# Fitting a nanobody to the helical face of an RxLR effector candidate

A mostly helical protein surface poses an awkward chemical problem when it mixes small nonpolar residues with polar and charged ones. A binder has to cover the greasy spots closely without leaving the polar groups beside them buried and unpaired. The target here, an RxLR effector candidate protein from Peronosporaceae, offered such a site, with alanine, valine, proline and glycine alongside histidine, asparagine, lysine and glutamate.

Target sequence, possibly one domain of the protein: MYLAPGVDSPIQRNVQQAKSYLEKACDANFAPACHNLAVMYKKGDNGVPKDEAKYEEYCAKTKKLVEQAGGMSSIKST

Starting nanobody (VHH): QVQLVESGGGLVQAGGSLRLSCAASGYISSLFFEGWYRQAPGKERELVAGIFIHDGGTYYADSVKGRFTISRDNAKNTVYLQMNSLKPEDTAVYYCAAMSYYTGGRLYWGQGTQVTVSS

Predicted starting complex, target first:
């Protein structure tokens, strides 16, 4: 019996669990997680195929989060 | 703890160039992002350019694309901002900043360096 890519193996399941945790952290606006997701979709691996659209989406969110960390809510006092 | 020290600011004529440097020291292995932010009097601090340390990905504000270039010398732990074709509206205090995996999305900041572009 041949198992398709993405079937539950220890390596692929661990990658999917790491991706799920990164997605939750990025949804909570943790910029490093968003960046790691972008890299994951740019390079791809056994459980996460390349996806240029998701790469661009997470890059844009990462940019927004680093912009916000340095600008709007933390330093606007004038 | 991470310390950031900027240098290279100054007075320059419109159309001129400056190169800013930001040397990082301390617990720098935890850094994932370094960037330059600027704040003109009476304005919000804004991201000008940034670099992701491990993959070299870069970001630029639309107002500086094509004129400014960010780069990193990993051996020196130093980030550079090459600023060309400077305009009076680029006048601001420029801050180096870094984000680590351990700061929960907060930035370490340098002291700032003044860039003044005269017309």
């Amino acid at each position: 019996m041949y198992l398709a890519p993405g079937v539950d193996s220890p390596i692929q399941r661990n990658v999917q669990q790491a991706k799920s945790y990164l997605e939750k952290a990025c949804d909570a606006n943790f910029a490093p997680a968003c960046h790691n997701l972008a890299v994951m979709y740019k390079k791809g691996d056994n459980g996460v195929p390349k996806d240029e659209a998701k790469y661009e989406e997470y890059c844009a969110k990462t940019k927004k989060l680093v912009e916000q960390a340095g600008g709007m809510s933390s330093i606007k006092s004038t | 703890q991470v310390q950031l020290v900027e240098s290279g600011g100054g007075l320059v004529q419109a159309g001129g160039s400056l190169r800013l440097s930001c040397a990082a020291s301390g617990y720098i292995s935890s850094l994932f992002f370094e960037g330059w932010y600027r704040q003109a009097p009476g304005k919000e601090r804004e991201l000008v350019a940034g670099i992701f340390i491990h993959d070299g990905g870069t970001y630029y504000a639309d107002s500086v694309k094509g004129r400014f270039t960010i780069s990193r010398d990993n051996a020196k732990n130093t980030v550079y901002l090459q600023m060309n074709s400077l305009k009076p509206e680029d006048t601001a205090v420029y801050y180096c900043a870094a984000m680590s995996y351990y700061t929960g999305g907060r930035l370490y900041w340098g002291q700032g360096t003044q860039v003044t572009v005269s017309s």

Every structure and every effect on binding described here was computed, not measured. Residues are numbered sequentially along each chain, not by an antibody scheme.

In the starting model, the nanobody's three binding loops, CDR1 to CDR3, reached the target around Pro32 and His35 and along the stretch from Cys59 to Ala69. The framework joined in, with Tyr37 and Arg45 hydrogen bonding to the target's backbone at Val66 and Gly70, respectively. Each trial made one script-chosen substitution in the reference, meaning the best design so far.

## Trial 1: glycine in place of Tyr59

Glycine in place of Tyr59 in CDR2 reduced predicted binding. The tyrosine had rested against the target's Cys59 and Lys63, and without it the complex could not be modelled reliably. Losing the ring's surface, or loosening the backbone, may have been responsible.

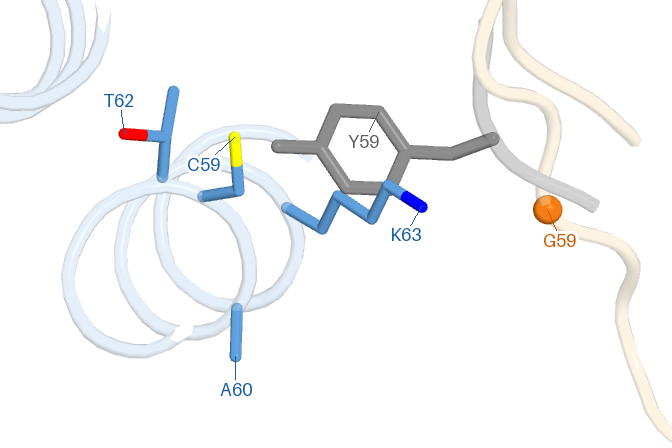
Glycine in place of Tyr59 near target Cys59, Thr62 and Lys63, with the old side chain gray, the new residue orange and the target's residues blue. Throughout, dashed lines are the polar contacts of just the one model drawn; only those that persist from model to model count as bonds in the text.

## Trial 2: alanine in place of Phe33

With alanine in place of Phe33 in CDR1, the modelled interaction became much weaker. The phenyl ring had covered target Val66, and the variant had no dependable placement on the target. A lone methyl group was probably too short to keep that hydrophobic contact.

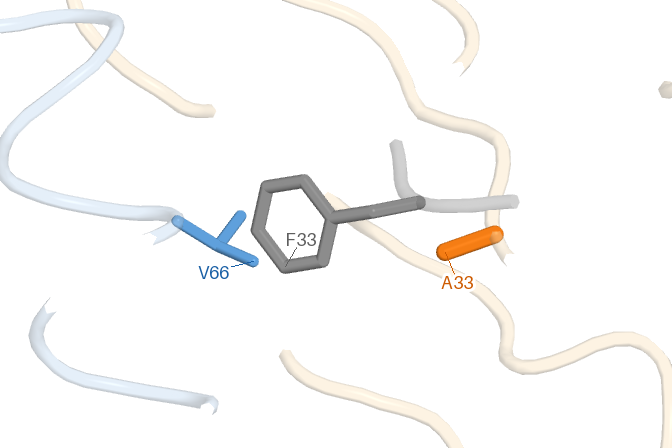
Alanine in place of Phe33, beside target Val66.

## Trial 3: isoleucine in place of Leu107

Computed binding went down with isoleucine in place of Leu107 in CDR3. Leucine had lain against target Ala69, whereas the new model was too uncertain to assign contacts. The two residues are isomers, which suggested a problem of shape.

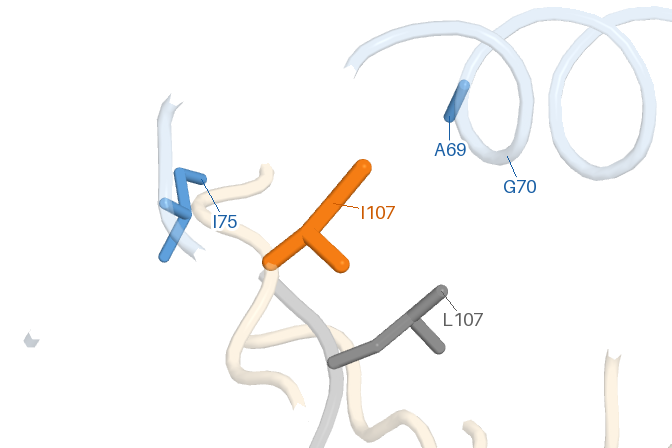
Isoleucine in place of Leu107, with target Ala69, Gly70 and Ile75.

## Trial 4: valine in place of Met99

Valine in place of Met99 in CDR3 sharply reduced predicted binding. Methionine had reached target Val66, and no convincing arrangement of the complex emerged without it. The short, branched valine may have been unable to follow the path of a long, flexible chain.

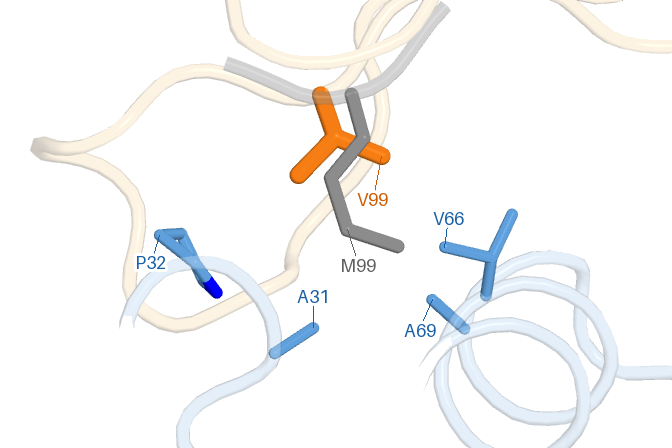
Valine in place of Met99, among target Ala31, Pro32, Val66 and Ala69.

## Trial 5: isoleucine in place of Met99

Isoleucine in place of Met99 weakened the modelled interaction, though less than valine had. Its placement was also uncertain, leaving the fate of the contact with target Val66 unknown. Both replacements are hydrophobic, so methionine's reach or flexibility seemed to matter.

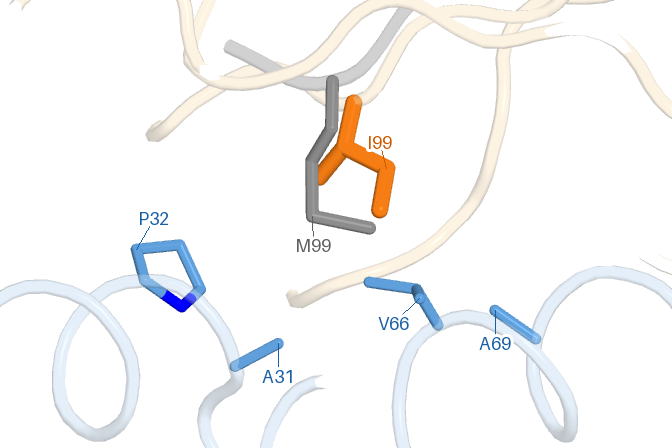
Isoleucine in place of Met99, among target Ala31, Pro32, Val66 and Ala69.

## Trial 6: lysine in place of Gly57

Lysine in place of Gly57 in CDR2 improved predicted binding. Glycine had made no lasting contact, but lysine formed a salt bridge with target Glu56 and leaned on target Cys59, a plausible use of both its charged tip and its hydrocarbon stem.

The nanobody also shifted. Its Asp55 switched hydrogen bond partners from target His35 to target Tyr55, and its Tyr101 met target Asn36, so the salt bridge may not have been the whole explanation. This design became the reference.

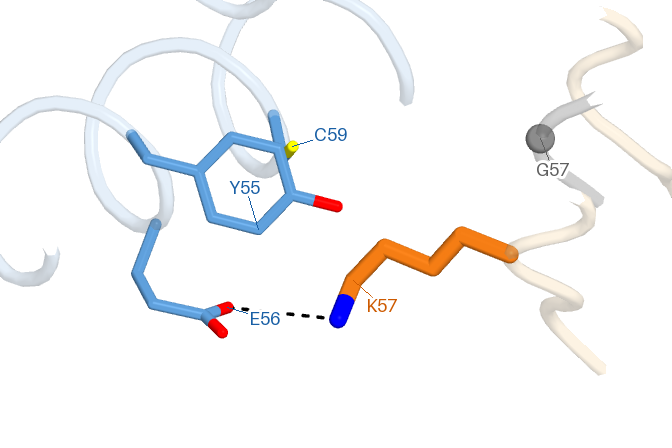
Lysine in place of Gly57, with target Tyr55, Glu56 and Cys59.

## Trial 7: tyrosine in place of Phe52

With tyrosine in place of Phe52 in CDR2, computed binding fell. The ring stayed against target His35 and Thr62 but left Lys63. Although the binder gained contacts with target Ala31 and Pro32, it lost its Lys57 salt bridge and the hydrogen bonds from its Arg45 and Asp55. Accommodating the extra hydroxyl may have disturbed these pairings.

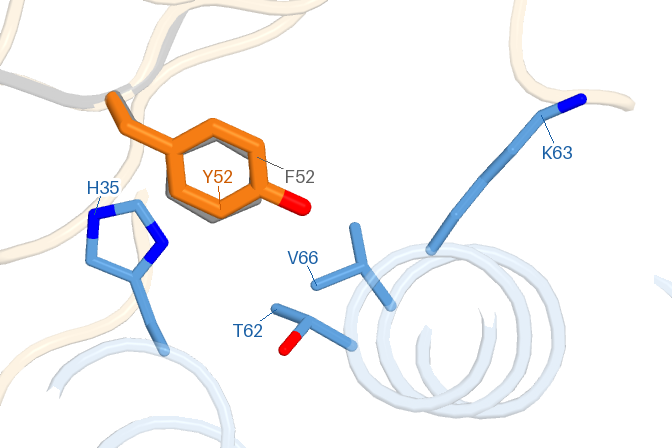
Tyrosine in place of Phe52 near target His35, Thr62 and Lys63, with the old binder laid onto the new pose.

## Trial 8: phenylalanine in place of Leu107

Phenylalanine in place of Leu107 made the modelled interaction weaker. The ring touched target Gly70 as well as Ala69, but the nanobody moved. Its Lys57 traded the salt bridge for contacts with target His35 and Tyr55, its Asp55 returned to His35, and its Phe32 left that histidine. Extra local contact apparently did not repay the rearrangement.

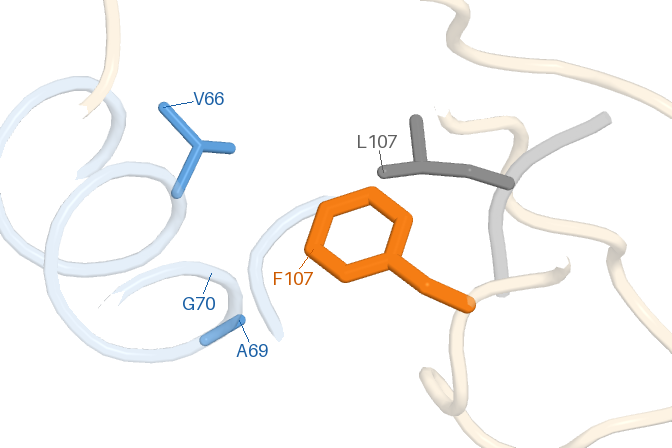
Phenylalanine in place of Leu107, with target Val66, Ala69 and Gly70.

## Trial 9: tyrosine in place of Ser100

Predicted binding was reduced by tyrosine in place of Ser100 in CDR3. Serine had only grazed target Pro32, and tyrosine found no consistent partner. Other binder residues picked up target Ala31 and Pro32, but the binder's Met99 came off target Val66, and its Asp55 hydrogen bond and Lys57 salt bridge disappeared. The added bulk probably acted indirectly, through the loop.

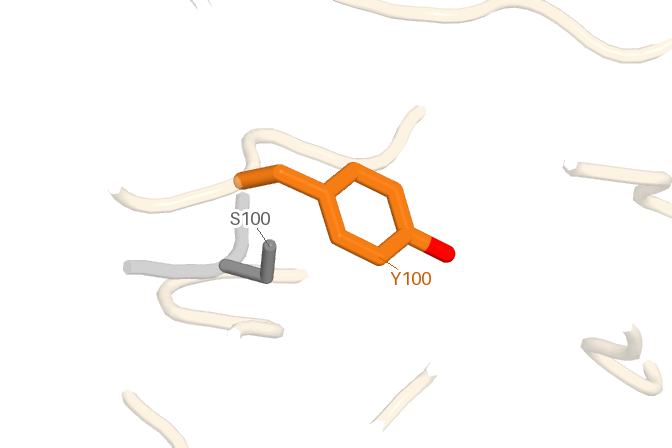
Tyrosine in place of Ser100, with no target residue near enough to draw.

## Trial 10: tryptophan in place of Leu107

Tryptophan in place of Leu107 lowered computed binding. Despite its size, it contacted only target Ala69, as leucine had. The nanobody shifted, its Asp55 and Lys57 changed partners as in trial 8, and its Arg45 lost the hydrogen bond to target Gly70. Large rings here seemed to reposition the whole binder.

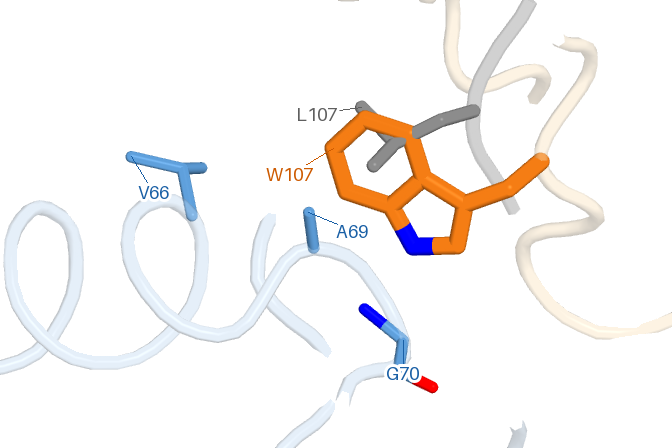
Tryptophan in place of Leu107, with target Val66, Ala69 and Gly70.

## Trial 11: aspartate in place of His54

With aspartate in place of His54 in CDR2, the modelled interaction got stronger. Histidine had rested on target Val39 and Lys43. Aspartate instead hydrogen bonded to target His35, whose ring NH is a natural partner for a carboxylate.

As the nanobody resettled, its Tyr59 reached target Thr62 and its Tyr60 backbone hydrogen bonded to target Lys63. These gains apparently outweighed several costs: the binder's Lys65 approached the like-charged Lys63, its Phe32 left target His35, and its Lys57 salt bridge and Asp55 bond to target Tyr55 were lost. The new reference carried both Asp54 and Lys57.

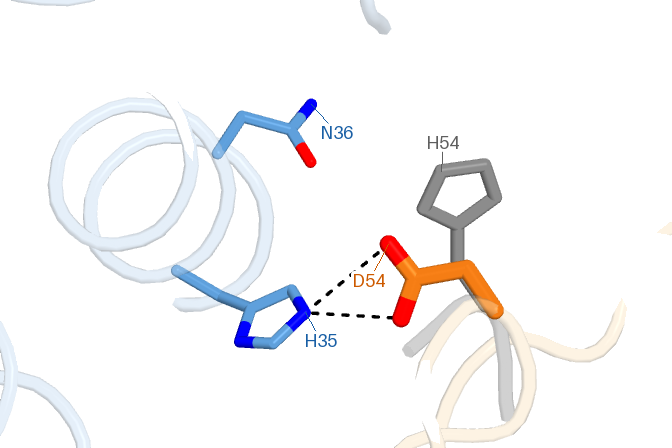
Aspartate in place of His54 near target His35 and Asn36, with the old binder laid onto the new pose.

## Trial 12: histidine in place of Tyr59

Histidine in place of Tyr59 reduced predicted binding. Tyrosine had spanned target Cys59, Thr62 and Lys63, while histidine kept only Lys63, although the binder's Phe32 regained target His35. Together with the glycine result, this suggested that the position needed a broad ring.

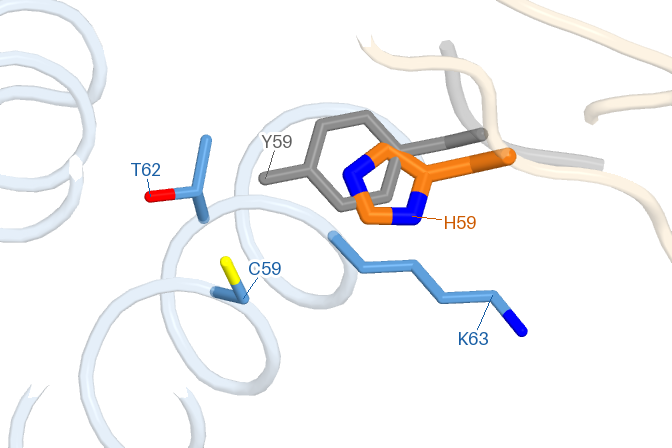
Histidine in place of Tyr59, with target Cys59, Thr62 and Lys63.

## Trial 13: valine in place of Phe33

Computed binding dropped steeply with valine in place of Phe33. As with alanine, removing the ring from target Val66 left no trustworthy model of the complex. A smaller hydrophobic side chain again appeared insufficient.

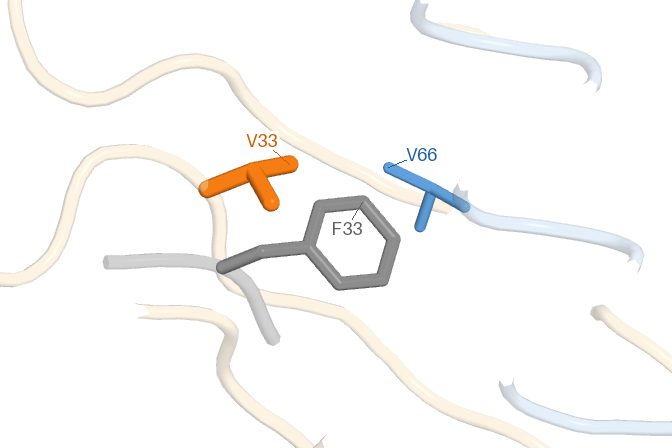
Valine in place of Phe33, beside target Val66.

## Trial 14: leucine in place of Asp54

Leucine in place of Asp54 weakened the modelled interaction. Unable to keep the hydrogen bond to target His35, leucine merely brushed target Asn36 and Val39. The binder's Tyr59 left target Thr62 and its Tyr60 lost the bond to target Lys63, though the close approach of like charges also vanished. Since the two side chains are similarly branched, the carboxylate was the likely difference.

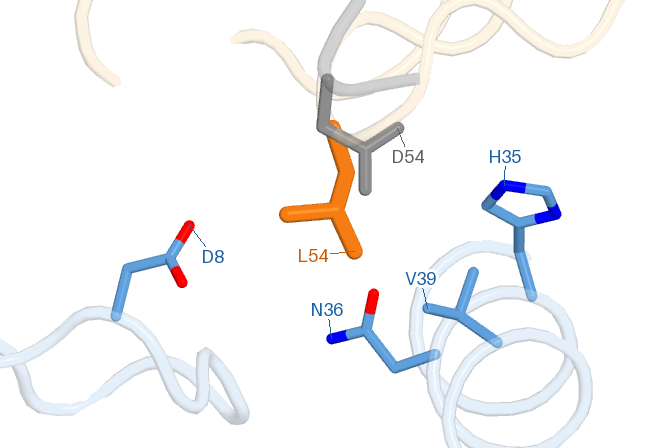
Leucine in place of Asp54, with target His35, Asn36 and Val39.

## Trial 15: glutamine in place of Phe32

With glutamine in place of Phe32 in CDR1, computed binding went up. Both side chains lay against target Pro32. The binder's Tyr101 moved from that proline to target Phe30, and its Arg45 lost the hydrogen bond to target Gly70. These contacts did not clearly explain the gain. Gln32 joined the reference.

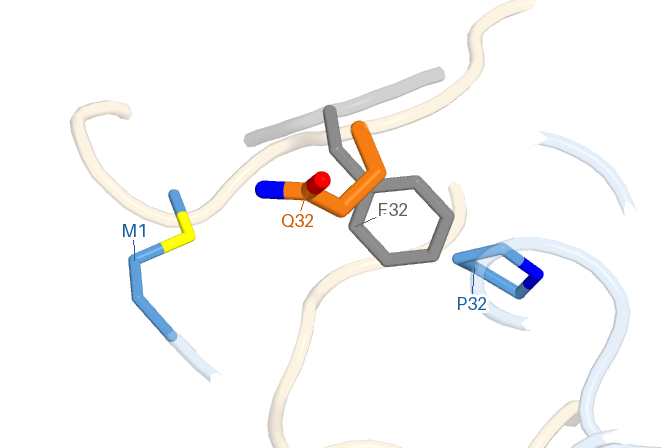
Glutamine in place of Phe32, with target Met1 and Pro32.

## Trial 16: arginine in place of Leu107

Arginine in place of Leu107 reduced predicted binding. It kept the contact with target Ala69, but the binder's Trp109 came away from target Gly70 and its Tyr60 lost the bond to target Lys63. The long, charged chain gained no salt bridge and may have unsettled the fit.

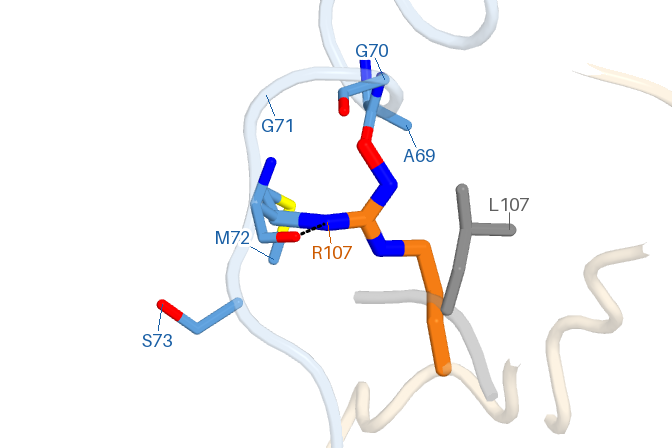
Arginine in place of Leu107, with target Ala69, Gly70 and Met72.

## The resulting design

The best design was that of trial 15, combining lysine in place of Gly57, aspartate in place of His54 and glutamine in place of Phe32. Its predicted binding was greatly improved over the start, although the interface was modelled with only moderate confidence.

Final sequence: QVQLVESGGGLVQAGGSLRLSCAASGYISSLQFEGWYRQAPGKERELVAGIFIDDGKTYYADSVKGRFTISRDNAKNTVYLQMNSLKPEDTAVYYCAAMSYYTGGRLYWGQGTQVTVSS

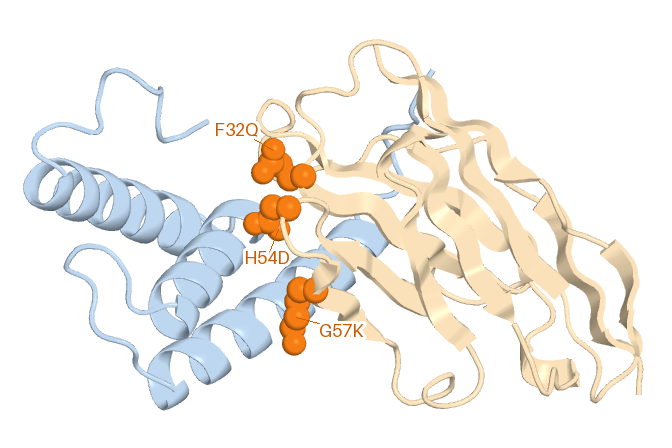
The whole final complex, with the target pale blue, the binder pale orange and the side chains that differ from the start as orange spheres.

## What this target wants from a binder

The predictions favored closely fitted, largely nonpolar side chains: the binder's Phe33 on target Val66, its Phe52 across target Pro32, His35 and Thr62, and its Tyr59 along target Cys59, Thr62 and Lys63. In CDR3 they preferred flexible Met99, which ended against target Ala31 and Pro32, and Leu107 on target Ala69. Framework Tyr37, Leu47 and Trp109 also contacted the target but were never varied.

Polar side chains were favored at binder positions 32, 54 and 57. In the final model, Gln32 lay on target Pro32, while Asp54 and the original Asp55 hydrogen bonded to target His35. Lys57 rested against that same histidine, so its earlier salt bridge did not appear essential.

The predictions argued most strongly against shrinking the binder's Phe33 or putting valine in place of its Met99. They also disfavored isoleucine at binder position 99, a hydroxyl on the ring at 52, leucine at 54, smaller residues at 59, tyrosine at 100, and isoleucine, large rings or arginine at 107.